# Shaping a nanobody against a CENP-V/GFA domain protein

The starting design is a nanobody that lays its CDR3 loop across a CENP-V/GFA domain-containing protein from Ferrimonas marina, with CDR1 and CDR2 touching neighbouring target loops. All structures and binding outcomes here are computed, and none is measured.

Target sequence: MLISCHCGRVRVRFPHWPKRLTHCNCSICRRYASLWGYFTYSSLEIDGQEHLQTYVWGDRQIAFCHCRHCGCVTHYRPEPDCPDGRAAVNFQMAESAQVADIPVRRFDGADSWRYLD

Starting nanobody: QVQLVESGGGLVQAGDSLRLSCAASGRTFSRYPMGWFRQALGKEREFVAVIMGSSGRTYYTDSVKGRFTISRDNAKNTVYLQMNSLKPEDTAVYYCARMVLLPGYDISDPDNYDYWGQGTQVTVSS

Residues are numbered sequentially along each chain, without an antibody numbering scheme. Target residues are always identified as such; the rest belong to the binder.

In CDR3, L102, P103 and Y105 rest on a largely hydrophobic patch that includes target Y38, I62 and Y76, while I107 pairs its backbone with target W113. Salt bridges link R31 to target D81, R57 to target D111, and D106 to target R114. Each variant is compared with its parent, the best design up to that point.

## 1. G53Y and D106N

The G53Y/D106N variant's predicted affinity sinks far below the parent's. In the parent, G53 in CDR2 grazes target D59, and D106 in CDR3 forms a salt bridge with target R114. The variant has no reliable pose, so crowding by tyrosine and loss of the charge remain only possible explanations.

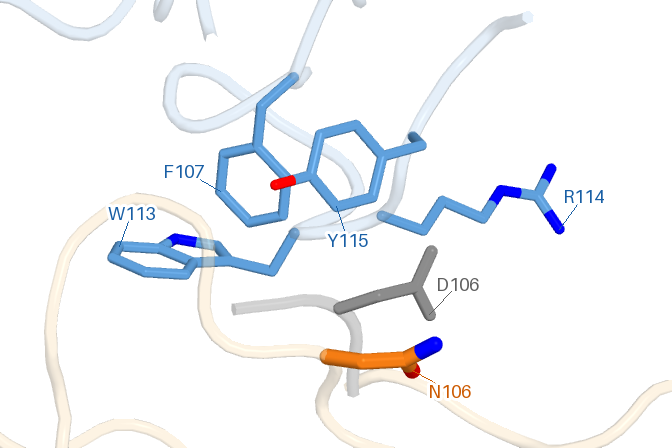
D106N near target W113, R114 and Y115, with the old side chain gray, the new one orange and target residues blue. The close-ups each come from a single predicted structure, whose polar contacts are dashed; the description keeps to bonds found in a majority of the models.

## 2. P33F, V100A and G104L

Per the model, P33F, V100A and G104L together impair recognition of the target. F33 in CDR1 reaches target W113, while A100 loses valine's faint contact with target D84. L104 meets target C24 and F107 but gives up glycine's backbone hydrogen bond to target Y115. R31 and R57 also lose hydrogen bonds, suggesting that the added bulk disturbs the fit.

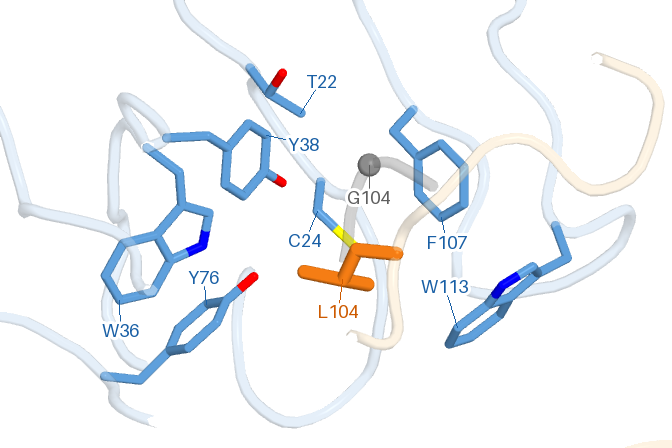
G104L among target C24, Y38 and F107.

## 3. R57Y, G104W and S108D

The binder carrying R57Y, G104W and S108D is predicted to bind far more weakly than the parent. The original residues bond to target D111, Y115 and R114, respectively, and no dependable pose emerges for their replacements. Tryptophan may be too large for glycine's place, though the other swaps could contribute.

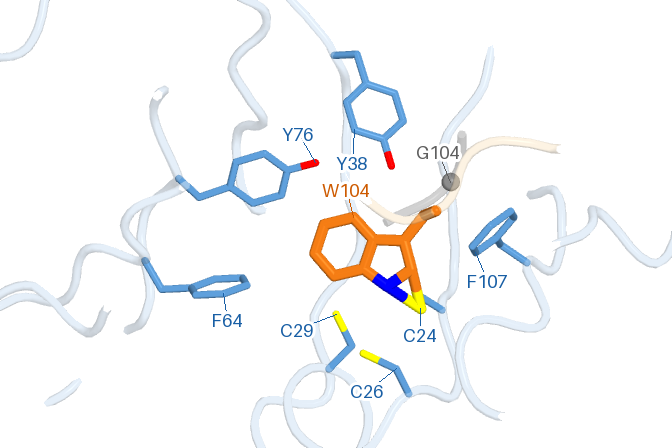
G104W near target C24, Y38 and Y76.

## 4. T28N, S30D and S108T

T28N, S30D and S108T are predicted to improve binding. In CDR1, N28 hydrogen-bonds to the backbone of target D81 and touches target C82, where threonine had no lasting contact. Position 30 stays out of contact. In CDR3, T108 trades serine's hydrogen bond to target R114 for packing against it. No single swap can be credited, and all three pass into the new parent.

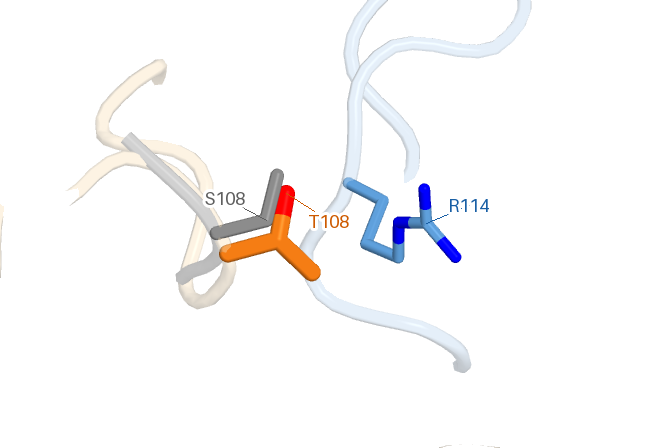
S108T beside target R114.

## 5. S54A, M99H and G104S

With S54A, M99H and G104S, modelled affinity falls well below the parent's. Alanine removes the CDR2 hydroxyl that bonds to target D59, and histidine replaces a methionine that only brushes target Q61 and W113. No trustworthy pose results. Position 104 may need glycine's small size or flexibility, but it has never been changed alone.

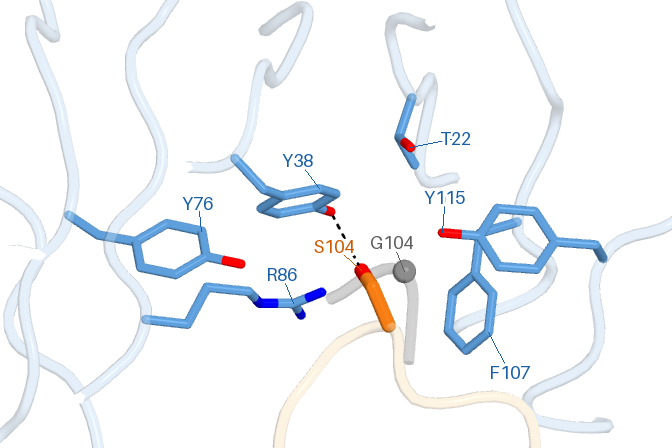
G104S near target Y38, F107 and Y115.

## 6. Y105F and D114H

In the model, Y105F and D114H enhance recognition. F105 keeps tyrosine's packing on target Y38 and R86, so the hydroxyl seems dispensable. Further along CDR3, D114 had no stable contact, whereas H114 touches target P83 and hydrogen-bonds to target D84. Removing a negative charge near that aspartate plausibly helps, even though R31 loses its salt bridge. This variant becomes the parent.

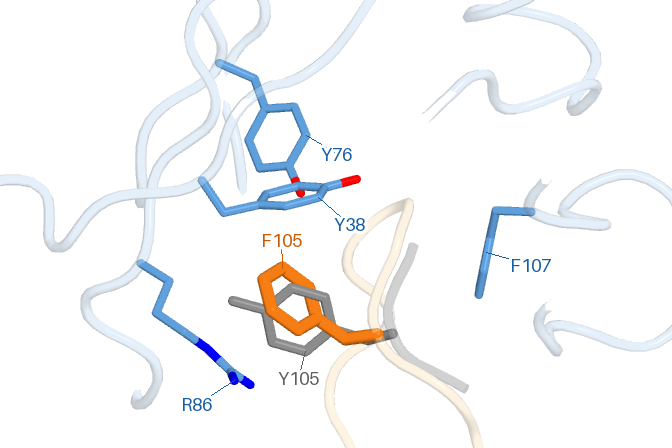
Y105F among target Y38, Y76 and R86.

## 7. L101N and L102N

The binder with L101N and L102N is expected to underperform the parent. N101 still touches target W113 and bonds to target D59 and Q61. N102 bonds to the backbone of target R86 but abandons leucine's packing on target I62, Y76 and D84. The new polar contacts apparently fail to repay the lost hydrophobic ones.

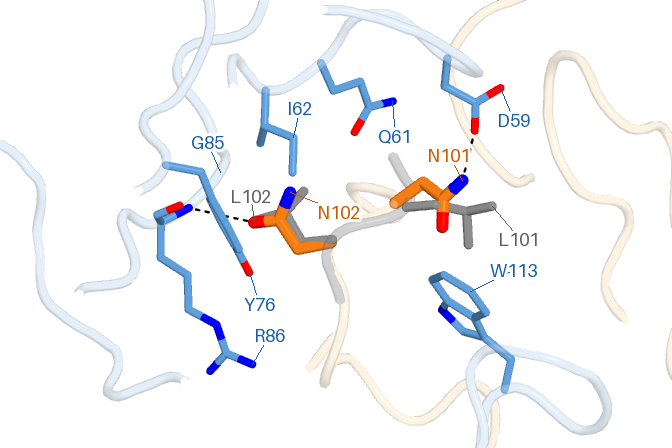
L101N and L102N near target D59, I62, Y76 and R86.

## 8. V100R, P103Y and F105M

V100R, P103Y and F105M weaken predicted binding sharply. R100 loses valine's contacts with target Q61 and P83. Proline 103 nestles against target C24 and C29, whereas tyrosine lies against target I62 and F64 and loses the backbone bond to target Y38. M105 also leaves target Y38. The whole pose moves, suggesting that the original CDR3 shape sets the binder's position.

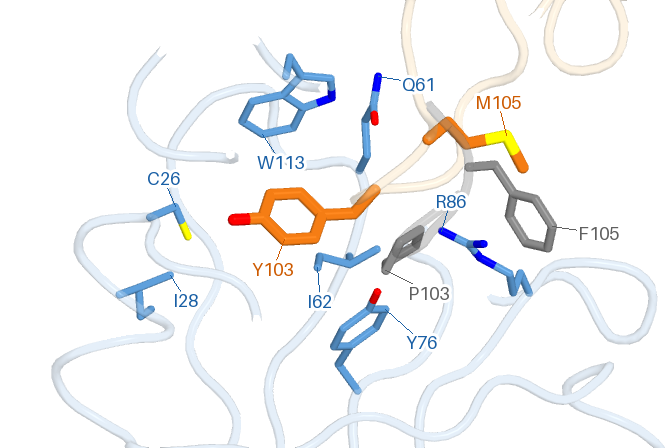
P103Y and F105M near target I62, Y76 and R86, with the old binder laid onto the new pose.

## 9. L102A

The L102A variant's computed affinity rises above the parent's. Alanine still touches target I62 and Y76, and contacts target R86 in place of D84. Elsewhere, R31 regains its bonds to target Q61 and D81, although Y32 and Y59 each lose a hydrogen bond. A small nonpolar side chain may let the loop settle more comfortably. This swap is carried forward.

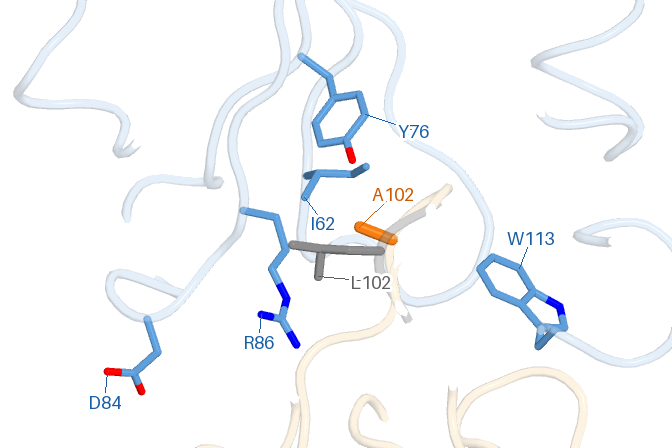
L102A among target I62, Y76 and R86.

## 10. R57S

According to the model, R57S leaves recognition about the same. Serine gives up both the salt bridge and the hydrogen bond to target D111. That CDR2 pairing therefore seems to contribute little, perhaps because water competes for it. The parent is retained.

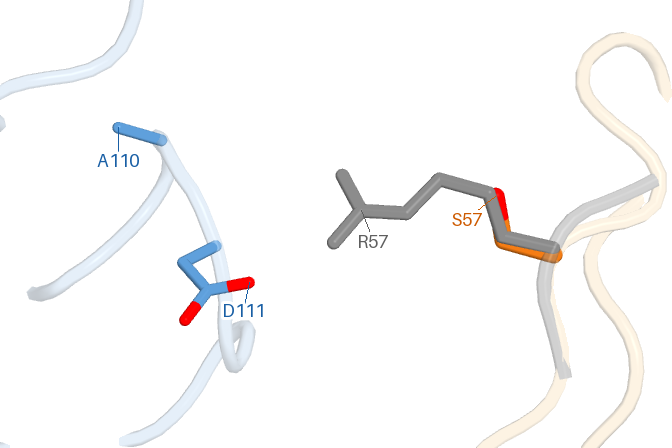
R57S near target A110 and D111.

## 11. M99D and H114K

The binder bearing M99D and H114K falls short of the parent in predicted binding. D99 turns a marginal contact with target R86 into a salt bridge, and K114 replaces histidine's packing and hydrogen bond at target D84 with another. However, R31 and R98 lose their salt bridges to target D81 and D84, and L101 leaves target W113. The new charge pairs seem to come at the expense of existing contacts.

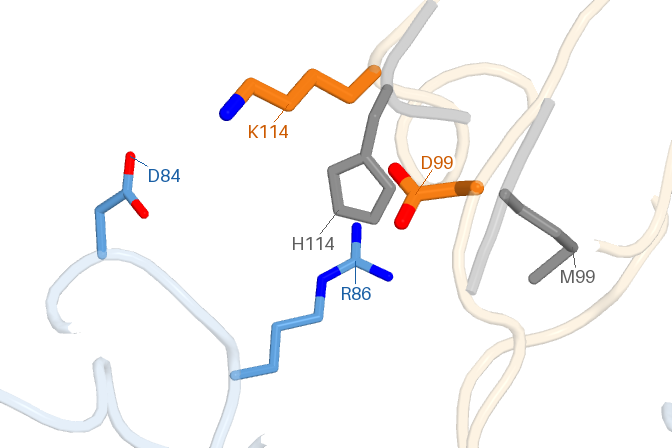
M99D and H114K near target R86 and D84.

## 12. A102I and T108A

A102I and T108A reduce modelled binding. I102 keeps alanine's contacts with target I62 and Y76 but loses target R86, while A108 touches target R114 as threonine did. R31 loses its bonds to target Q61 and D81. The branched isoleucine may shift the loop, although its effect is not isolated.

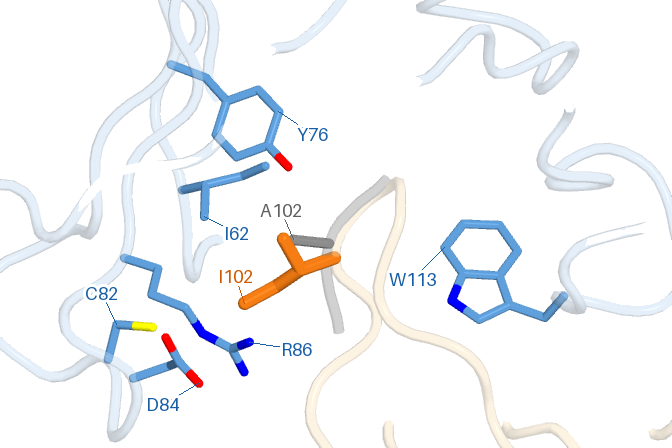
A102I among target I62, Y76 and R86.

## 13. R57K and A102W

For the R57K/A102W variant, expected affinity drops far beneath the parent's. K57 preserves the salt bridge to target D111. W102 keeps alanine's partners and adds target P78, C82 and D84, yet R31 again loses its bonds. Since position 57 tolerates serine, tryptophan is the likelier cause, and touching more of the target need not mean fitting it better.

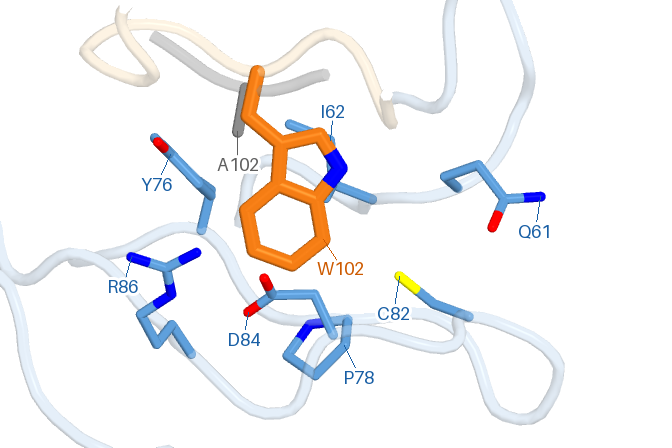
A102W among target I62, Y76, P78 and C82.

## 14. R31Q, P33D and R98F

The model has R31Q, P33D and R98F severely impairing recognition. Q31 in CDR1 and F98 in CDR3 forfeit the salt bridges to target D81 and D84, and D33 loses proline's slight contact with target D59. Removing two positive charges and adding a negative one probably suits these acidic loops poorly, even though it relieves R31's closeness to target R60.

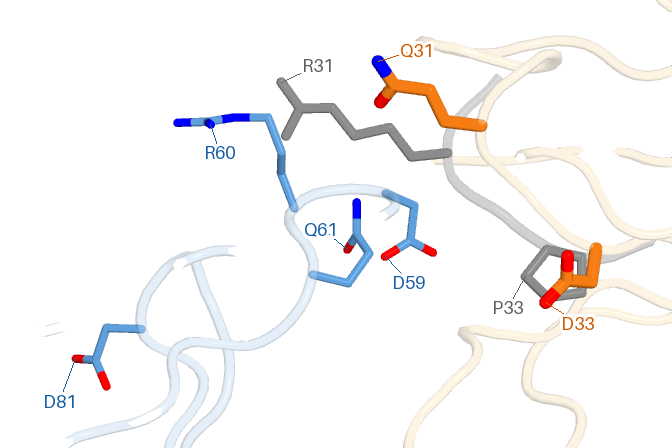
R31Q and P33D near target D59, R60 and D81.

## 15. F105G and D106Y

Carrying F105G and D106Y, the binder is predicted to trail the parent by a wide margin. Glycine removes the ring that lies on target Y38 and R86, and tyrosine replaces the aspartate resting against target R114. With no credible pose, the contacts cannot show which swap matters more.

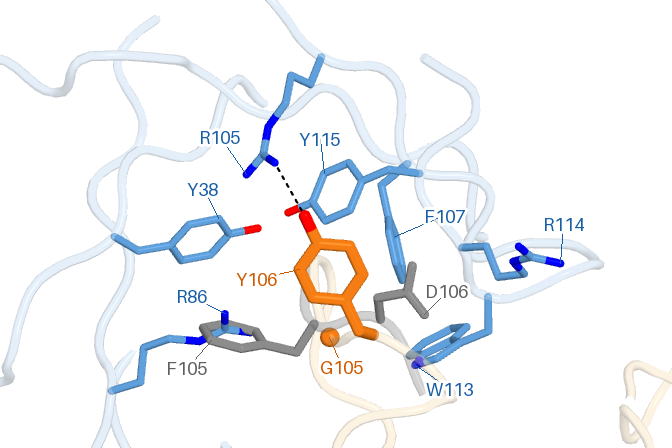
F105G and D106Y near target Y38, R86 and R114.

## 16. M99F and F105L

M99F and F105L have little effect on predicted binding. F99 reaches target W113, where methionine only skimmed target R86. L105 keeps target Y38 and adds a backbone bond to target W113, but loses target R86, as do V100 and A102. Gains and losses appear to balance, and the parent stays.

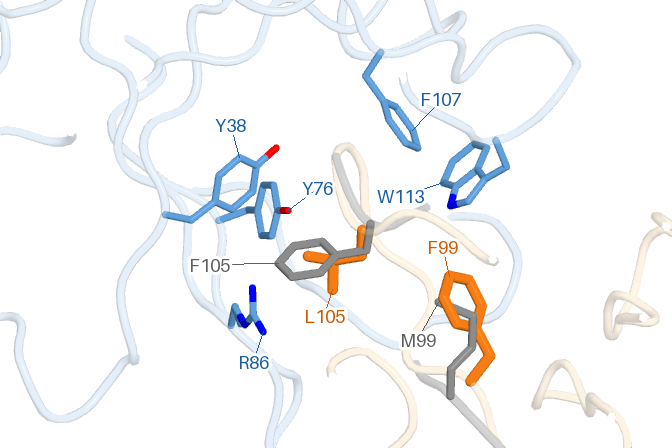
M99F and F105L near target Y38, R86 and W113.

## What this target wants

The best design is variant 9, which combines T28N, S30D, L102A, Y105F, S108T and D114H. Its interface is confidently modelled, and its predicted binding is far better than the starting design's.

Final nanobody: QVQLVESGGGLVQAGDSLRLSCAASGRNFDRYPMGWFRQALGKEREFVAVIMGSSGRTYYTDSVKGRFTISRDNAKNTVYLQMNSLKPEDTAVYYCARMVLAPGFDITDPDNYHYWGQGTQVTVSS

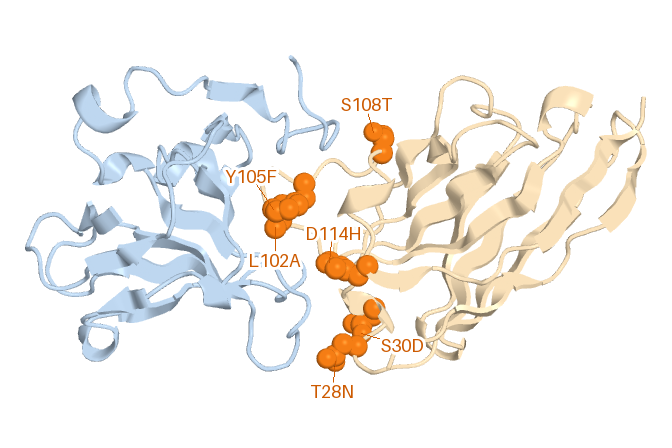
The final complex, with the target pale blue, the binder pale orange and side chains that differ from the start as orange spheres.

The predictions favor a compact, mostly nonpolar CDR3 centre. Alanine suits position 102 against target I62 and Y76, proline 103 fits beside target C24 and C29, and every variant replacing G104 fares worse, though always alongside other swaps. Position 105 appears to need a sizeable hydrophobic side chain on target Y38, with phenylalanine or leucine serving. L101 and I107 cover target W113, while D106 and T108 lie against target R114.

Around this centre, the predictions favor partners for the target's acidic loops: R31 for target D81, serine 54 for target D59, and R98 and H114 for target D84. The charge at position 57 is dispensable. They argue against bulk at positions 102 to 104, asparagines at 101 and 102 together, and new salt bridges that displace existing contacts.